Editing a minibinder against ribosomal protein L23a

The starting design is an 84-residue minibinder that lays its third strand alongside a strand of its target, ribosomal protein L23a from Boreoeutheria.

Target: MKKIEDNNTLVFIVDVKANKHQIKQTVKKLYDIDVAKVNTLIRPDGEKKAYVQLAPDYDALDVANKIGII

Starting design: SNPPEGGRYDLELEIPFNMKLDEGITIYYVNLFLNFPSKEEALETLERIRERAEKNFEKRGISEKDIERFRERVEELRERIESQ

Here is the predicted structure of the unmutated complex.
Amino acid sequence: MKKIEDNNTLVFIVDVKANKHQIKQTVKKLYDIDVAKVNTLIRPDGEKKAYVQLAPDYDALDVANKIGII
Amino acid sequence: SNPPEGGRYDLELEIPFNMKLDEGITIYYVNLFLNFPSKEEALETLERIRERAEKNFEKRGISEKDIERFRERVEELRERIESQ
Repeated sequence: MKKIEDNNTLVFIVDVKANKHQIKQTVKKLYDIDVAKVNTLIRPDGEKKAYVQLAPDYDALDVANKIGII
Repeated sequence: SNPPEGGRYDLELEIPFNMKLDEGITIYYVNLFLNFPSKEEALETLERIRERAEKNFEKRGISEKDIERFRERVEELRERIESQ
């Protein structure tokens, strides 16, 4: 049975001024987690969508709980 | 209650968050895409997400429009899962 659909990734809508290096470093530092990579795209309304892929030893649901989403 | 092959219970939610991480880095929303093998697990998780989000709306200054949209989406998901 599959429990997680994707690449162990959290999706954030962030300030357009934040680049992927800043997002990666800040999330790693604040939540003490290992981020594999960050990909970004800019929405037409000027907000940036960040796909934050976690390292294999971190689970997206556990991290979401740690940061207070669930 | 469980559908045939390929009938996984999906939760797709955009949660208002308004979390400032650092100078110039604010998370406005978090998008979750979760799959569950059981209706019970999906409904339990959905209720947990709703409760946590509601508790934080006041603290994080979430707009009334975002709150209403979130509540409508949660109800839509609950009804869909329960009807499967």

Binder T26, Y28, Y29 and N31 form backbone hydrogen bonds with target D15, I13 and V11, joining the two proteins in one sheet. Binder I27 and V30 rest on target F12, while the binder's first helix meets the target's last residue, I70. Every structure and outcome here is a computed prediction, with no experiment behind it. Edits always refer to the binder, and each variant is compared with the current lead, initially the starting design.

1. How would you characterise the impact of A53->L on the bound state? It is predicted to be destabilised. Alanine, in the first helix, has no lasting contact with the target. Leucine reaches target I70, and binder F17 picks up target G68. These gains do not explain the setback, though the larger side chain may crowd its surroundings. Alanine stays.

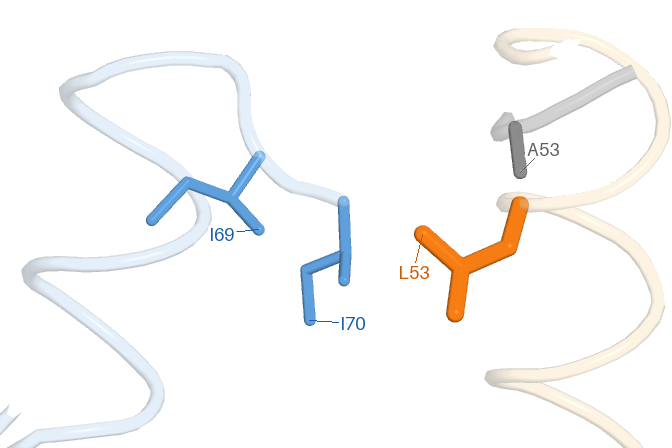
A53->L beside target I69 and I70, with the old side chain gray, the new one orange and target residues blue, as in all close-ups. In every panel, a dashed line is a polar contact in that particular model; a bond that most other predictions lack is treated as absent in the text.

2. Could M19->F cost the binder some of its grip? Yes, the predicted grip loosens. Methionine, on the second strand, only grazes target Y31. With phenylalanine the binder has no reliable pose, so new contacts cannot be read. A rigid ring may fit poorly where a flexible chain is comfortable, and methionine is kept.

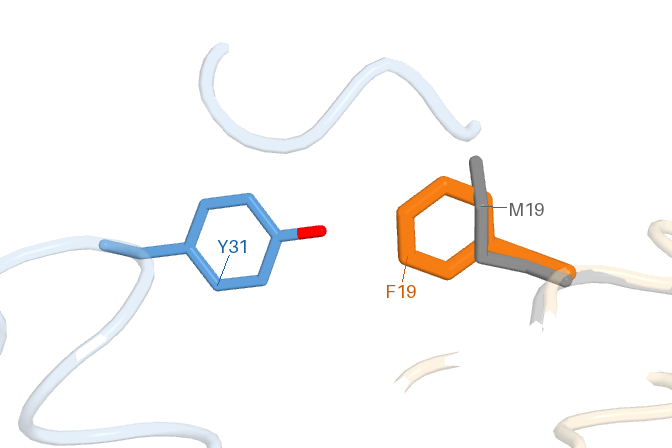
M19->F near target Y31.

3. What does T26->S do to recognition of the target? Recognition suffers in the model. Threonine hydrogen-bonds to target D15 through its backbone, whereas serine merely brushes target I13, V14 and D15. Threonine's branched side chain favors strand geometry, so it may hold the backbone in position for pairing. Threonine stays.

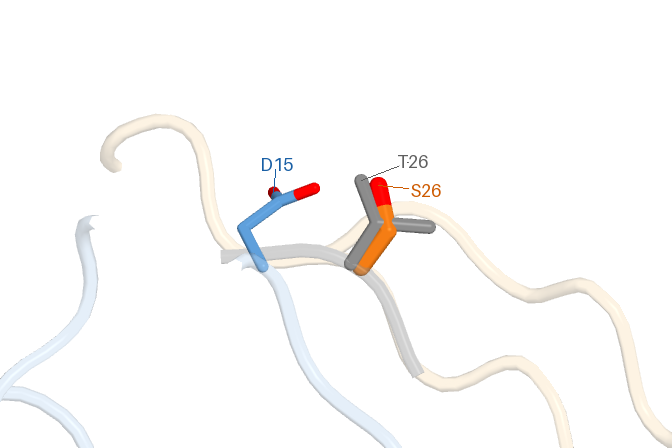
T26->S next to target D15.

4. Does R52->D damage binding? It does; predicted binding suffers. From the first helix, arginine lies against target I70 and hydrogen-bonds to its backbone. Aspartate keeps the touch but loses the bond. A short, negative side chain is probably a poor partner for the backbone oxygens at the target's end, and the edit is dropped.

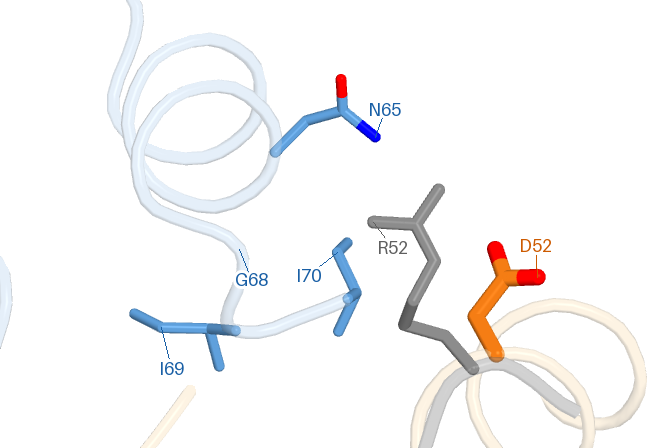
R52->D with target N65, G68, I69 and I70.

5. How does N35->S affect the bound state? It is predicted to be stabilised. Late in the third strand, asparagine skims target K2, K3 and I4, and serine skims target M1, K2 and K3. Elsewhere, binder D22 gains a salt bridge with target K29. The local contacts offer no clear reason for the gain. This variant becomes the current lead.

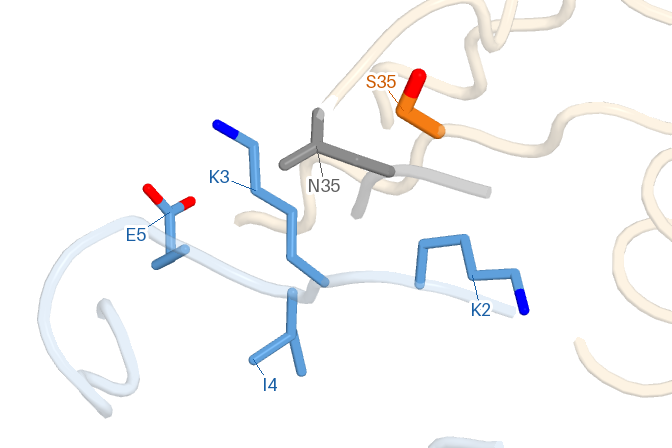
N35->S alongside target K2, K3, I4 and E5.

6. Could F17->Y weaken the binder's hold? No, the modelled hold tightens. The ring at this loop position still rests on target I69, and its new hydroxyl allows hydrogen bonds to target Y31 and the backbone of target I67. These plausibly outweigh the loss of the salt bridge from binder D22. Tyrosine joins S35 in the current lead.

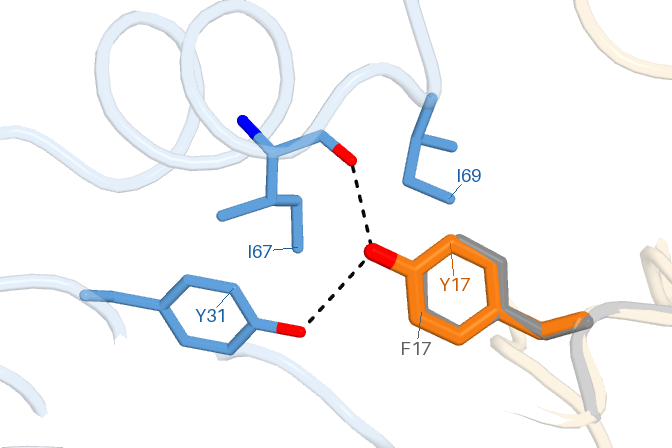
F17->Y among target Y31, I67 and I69.

7. Can you work out what Y29->I does to recognition? Predicted recognition suffers badly. Both residues pair with the backbone of target I13 and lean on its side chain. Farther along the strand, however, binder N31 loses target I13, and binder L32 and L34 lose target I70. The broad ring may help seat the whole strand, and it is retained.

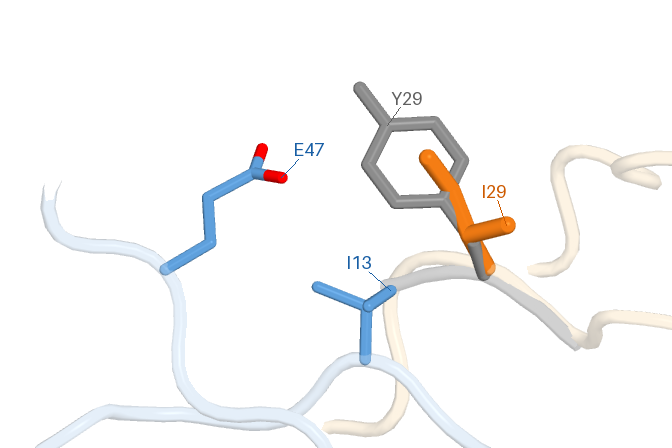
Y29->I with target I13 and E47.

8. Would you expect L32->M to damage binding? It doesn't; computed binding is about the same. Either side chain reaches from the third strand to target I69 and I70, although binder D22 slips off target T26 in the variant. This patch seems to accept either hydrophobic chain. With nothing gained, leucine stays.

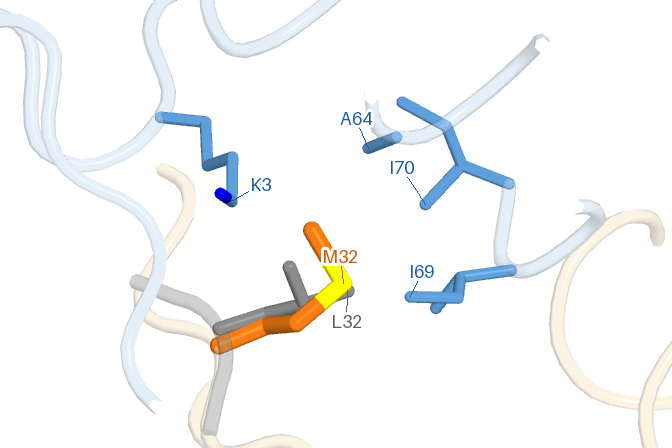
L32->M amid target K3, A64, I69 and I70.

9. How would you describe the impact of N31->I/N56->R on the bound state? The model has it stabilised. Isoleucine keeps asparagine's backbone pairing with target V11 and its contact with target V11 and I13, and adds target K49. In the first helix, N56 has no steady partner, but arginine hydrogen-bonds to the backbone of target G68. Binder Y17 also settles against target I67, and binder E23 bonds to target Q22. A hydrophobic strand residue and a long hydrogen-bond donor both suit their surroundings, but their shares of the gain cannot be separated. Both enter the current lead.

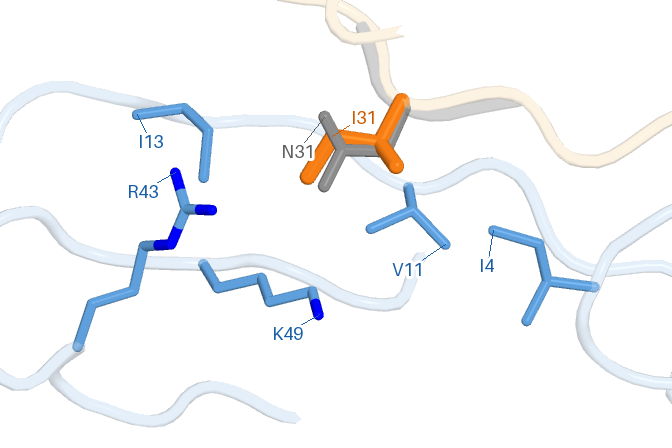
N31->I with target I4, V11, I13, R43 and K49.

10. Could E23->K/F36->V cost the binder some grip? Yes, the predicted grip loosens greatly. In the loop before the third strand, lysine loses glutamate's hydrogen bond to target Q22. At the strand's far end, valine loses phenylalanine's contact with target M1. The pose shifts, forming some new contacts but parting binder L21, I31 and L32 from target L30, K49 and I69 respectively. Either edit could be responsible, and neither is kept.

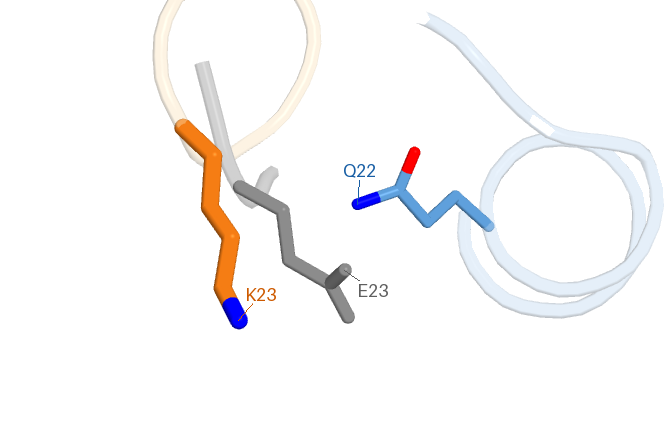
E23->K near target Q22.

11. What is the effect of L34->V on recognition? It looks essentially the same in the model. Leucine, on the third strand, touches target I70, while the shorter valine only grazes target I4 and L61. Binder L32 loses target I69, but binder I49 now meets target I70, which may compensate. The current lead keeps leucine.

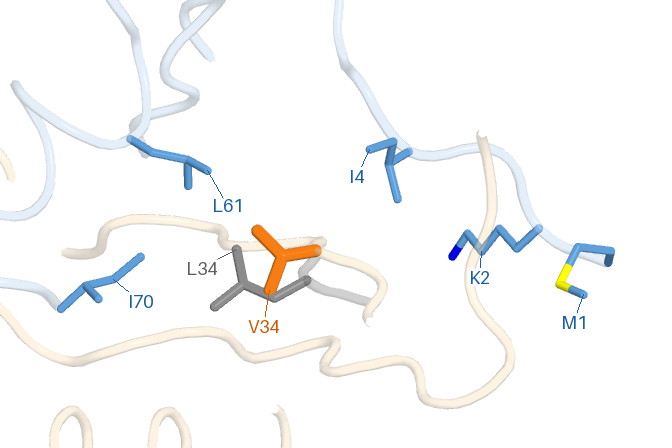
L34->V with target M1, K2, I4, L61 and I70.

12. Does E23->L/I27->R harm binding? It does; predicted binding suffers severely. In the current lead, E23 bonds to target Q22 and I27 rests on target F12, but the variant has no trustworthy pose. Putting a charge into the hydrophobic contact at position 27 is a plausible cause, although the paired edits leave that unproven. Both are discarded.

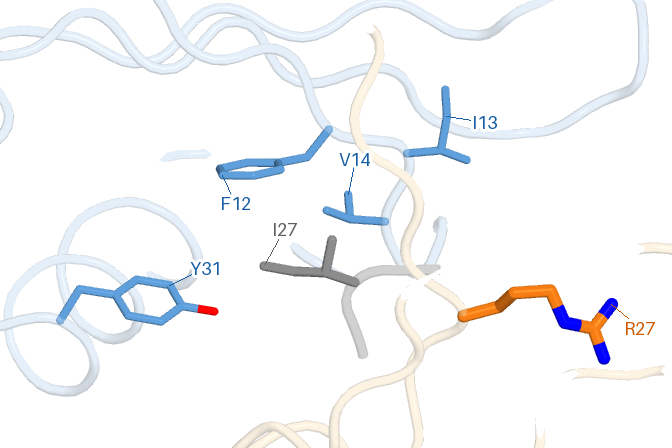
I27->R with target F12, I13, V14 and Y31, the variant laid onto the earlier design's pose.

13. What does E23->R do to the bound state? It is predicted to be about as stable as before. Arginine gives up the hydrogen bond to target Q22, while binder E41 gains one to the backbone of target M1. The bond at position 23 thus seems dispensable, which points suspicion towards F36->V and I27->R in variants 10 and 12. Glutamate stays.

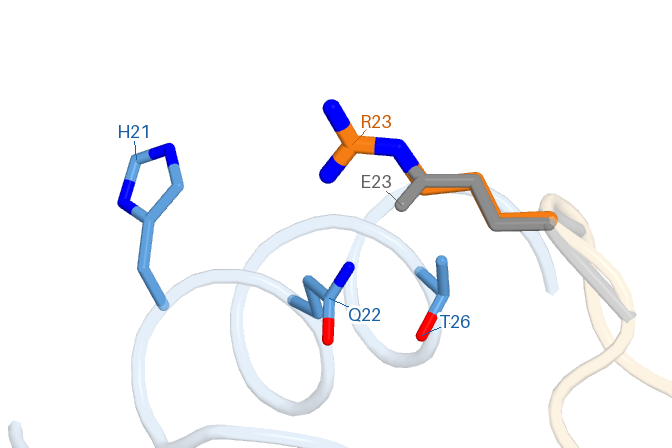
E23->R near target H21, Q22 and T26.

14. Might Y28->H loosen the grip? No, the modelled grip stays much as before. Histidine reproduces tyrosine's backbone pairing with target I13, its contact with target V14 and D15, and its hydrogen bond to the latter. Either polar ring appears able to do this job, and the current lead is unchanged.

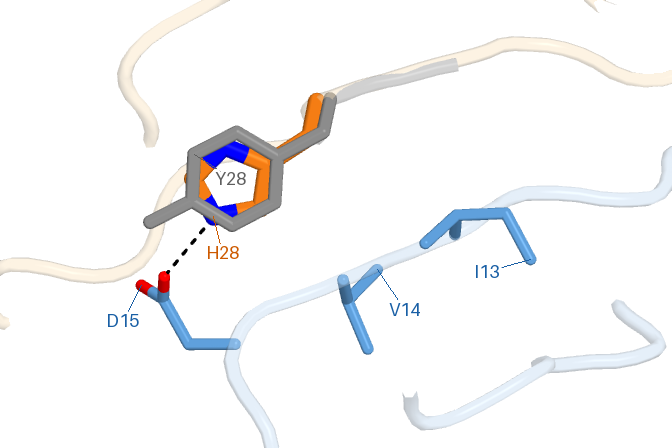
Y28->H against target I13, V14 and D15.

15. How does V30->F bear on recognition? Predicted recognition suffers. Valine sits against target F12 and I69. Phenylalanine keeps both and reaches target I67, but binder Y17 loses its packing on that same residue. The two rings may be competing for limited room, so the extra reach need not help. Valine stays.

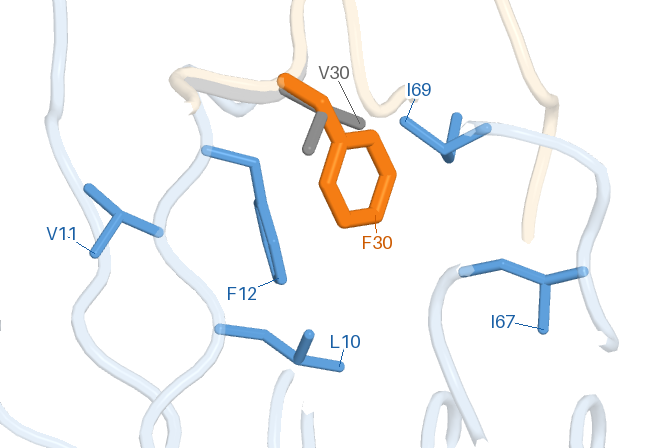
V30->F among target L10, V11, F12, I67 and I69.

16. Would I25->L damage binding? It wouldn't; computed binding holds about steady. At the start of the third strand, both isomers lie against target A18 and Q22, and leucine also touches target K17. The exact branching seems to matter little here, and isoleucine remains.

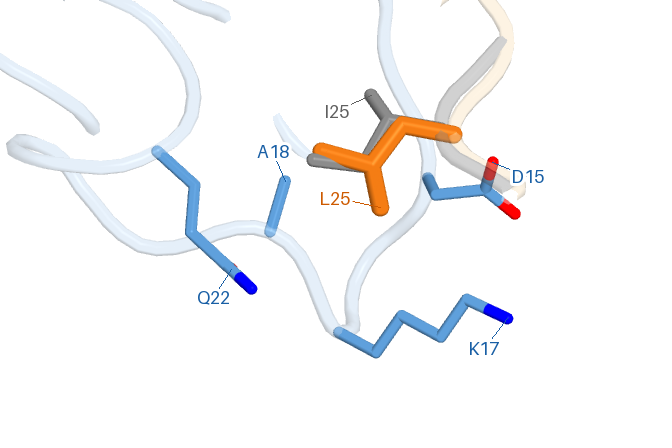
I25->L with target D15, K17, A18 and Q22.

17. How would you characterise the impact of R56->K on the bound state? It is predicted to be strongly destabilised. Lysine keeps the hydrogen bond to the backbone of target G68, and binder R52 gains one to target N65. Yet binder Y17, I31 and L34 lose their packing on target I67, K49 and I70 respectively. Arginine's broad, flat tip may steady the arrangement in a way that charge alone cannot. It is retained.

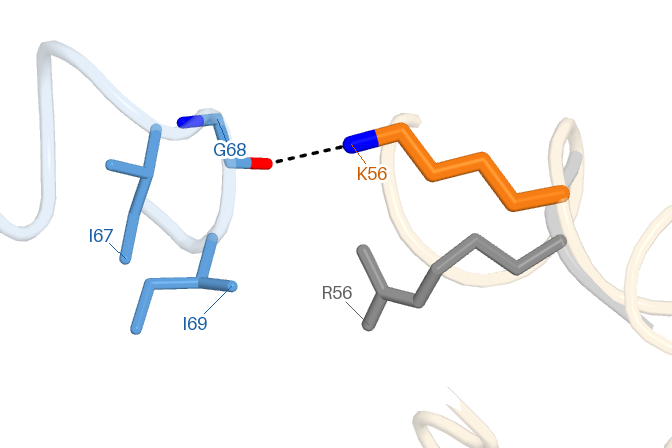
R56->K beside target I67, G68 and I69.

18. Could L32->P/F36->Y cost the binder some of its grip? Yes, the predicted grip loosens sharply. Proline keeps target I69 but loses I70, and tyrosine loses phenylalanine's contact with target M1. Binder Y17 and I31 also come away from target I67 and K49. Proline lacks a backbone NH and tends to distort strands, but the tyrosine may share the blame. Neither is carried forward.

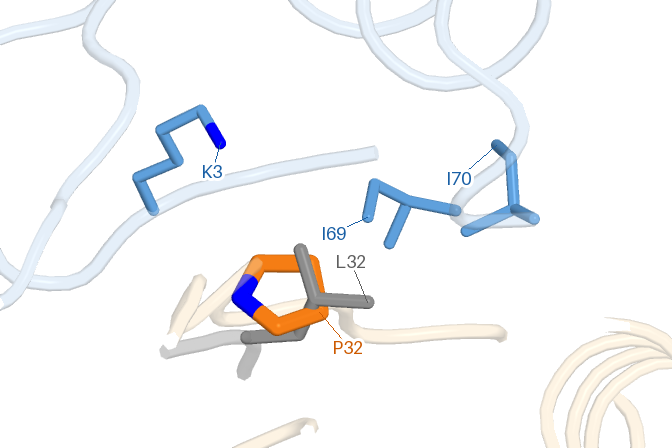
L32->P with target K3, I69 and I70.

The best design overall is variant 9, carrying F17->Y/N31->I/N35->S/N56->R. It is predicted to bind far better than the starting design, with a confidently modelled interface.

Final design: SNPPEGGRYDLELEIPYNMKLDEGITIYYVILFLSFPSKEEALETLERIRERAEKRFEKRGISEKDIERFRERVEELRERIESQ

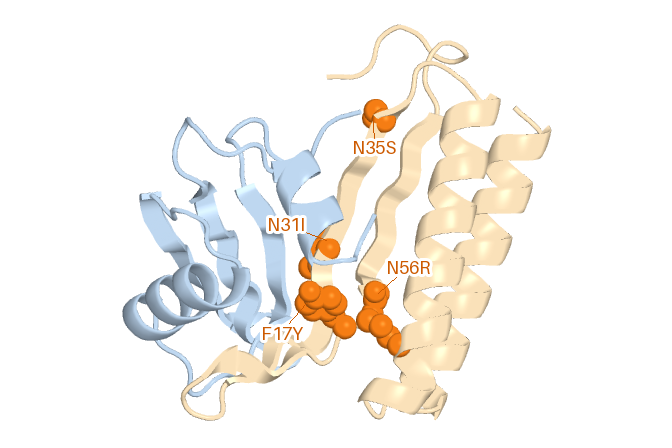
The final complex, with the target pale blue, the binder pale orange and side chains that differ from the start as orange spheres.

What does this target want from a binder? The predictions favor a strand that pairs with target V11, I13 and D15, with threonine at binder position 26, a polar ring at 28 and tyrosine at 29. They favor compact hydrophobic residues at 27 and 30 against target F12, and leucine or methionine at 32 against target I69 and I70. Isoleucine at 31 fits too, though it is only tried together with R56.

Around the target's tail, the predictions favor tyrosine at binder position 17, bonding to target Y31 and I67, and arginines at 52 and 56, bonding to the backbone of target I70 and G68. Serine is preferred to asparagine at 35, while binder positions 23, 25 and 34 allow some variation. The models argue against extra bulk at 19, 30 and 53, aspartate at 52 and lysine at 56. Less certainly, since these edits come in pairs, they discourage a charge at 27, proline at 32 and replacing the phenylalanine at 36.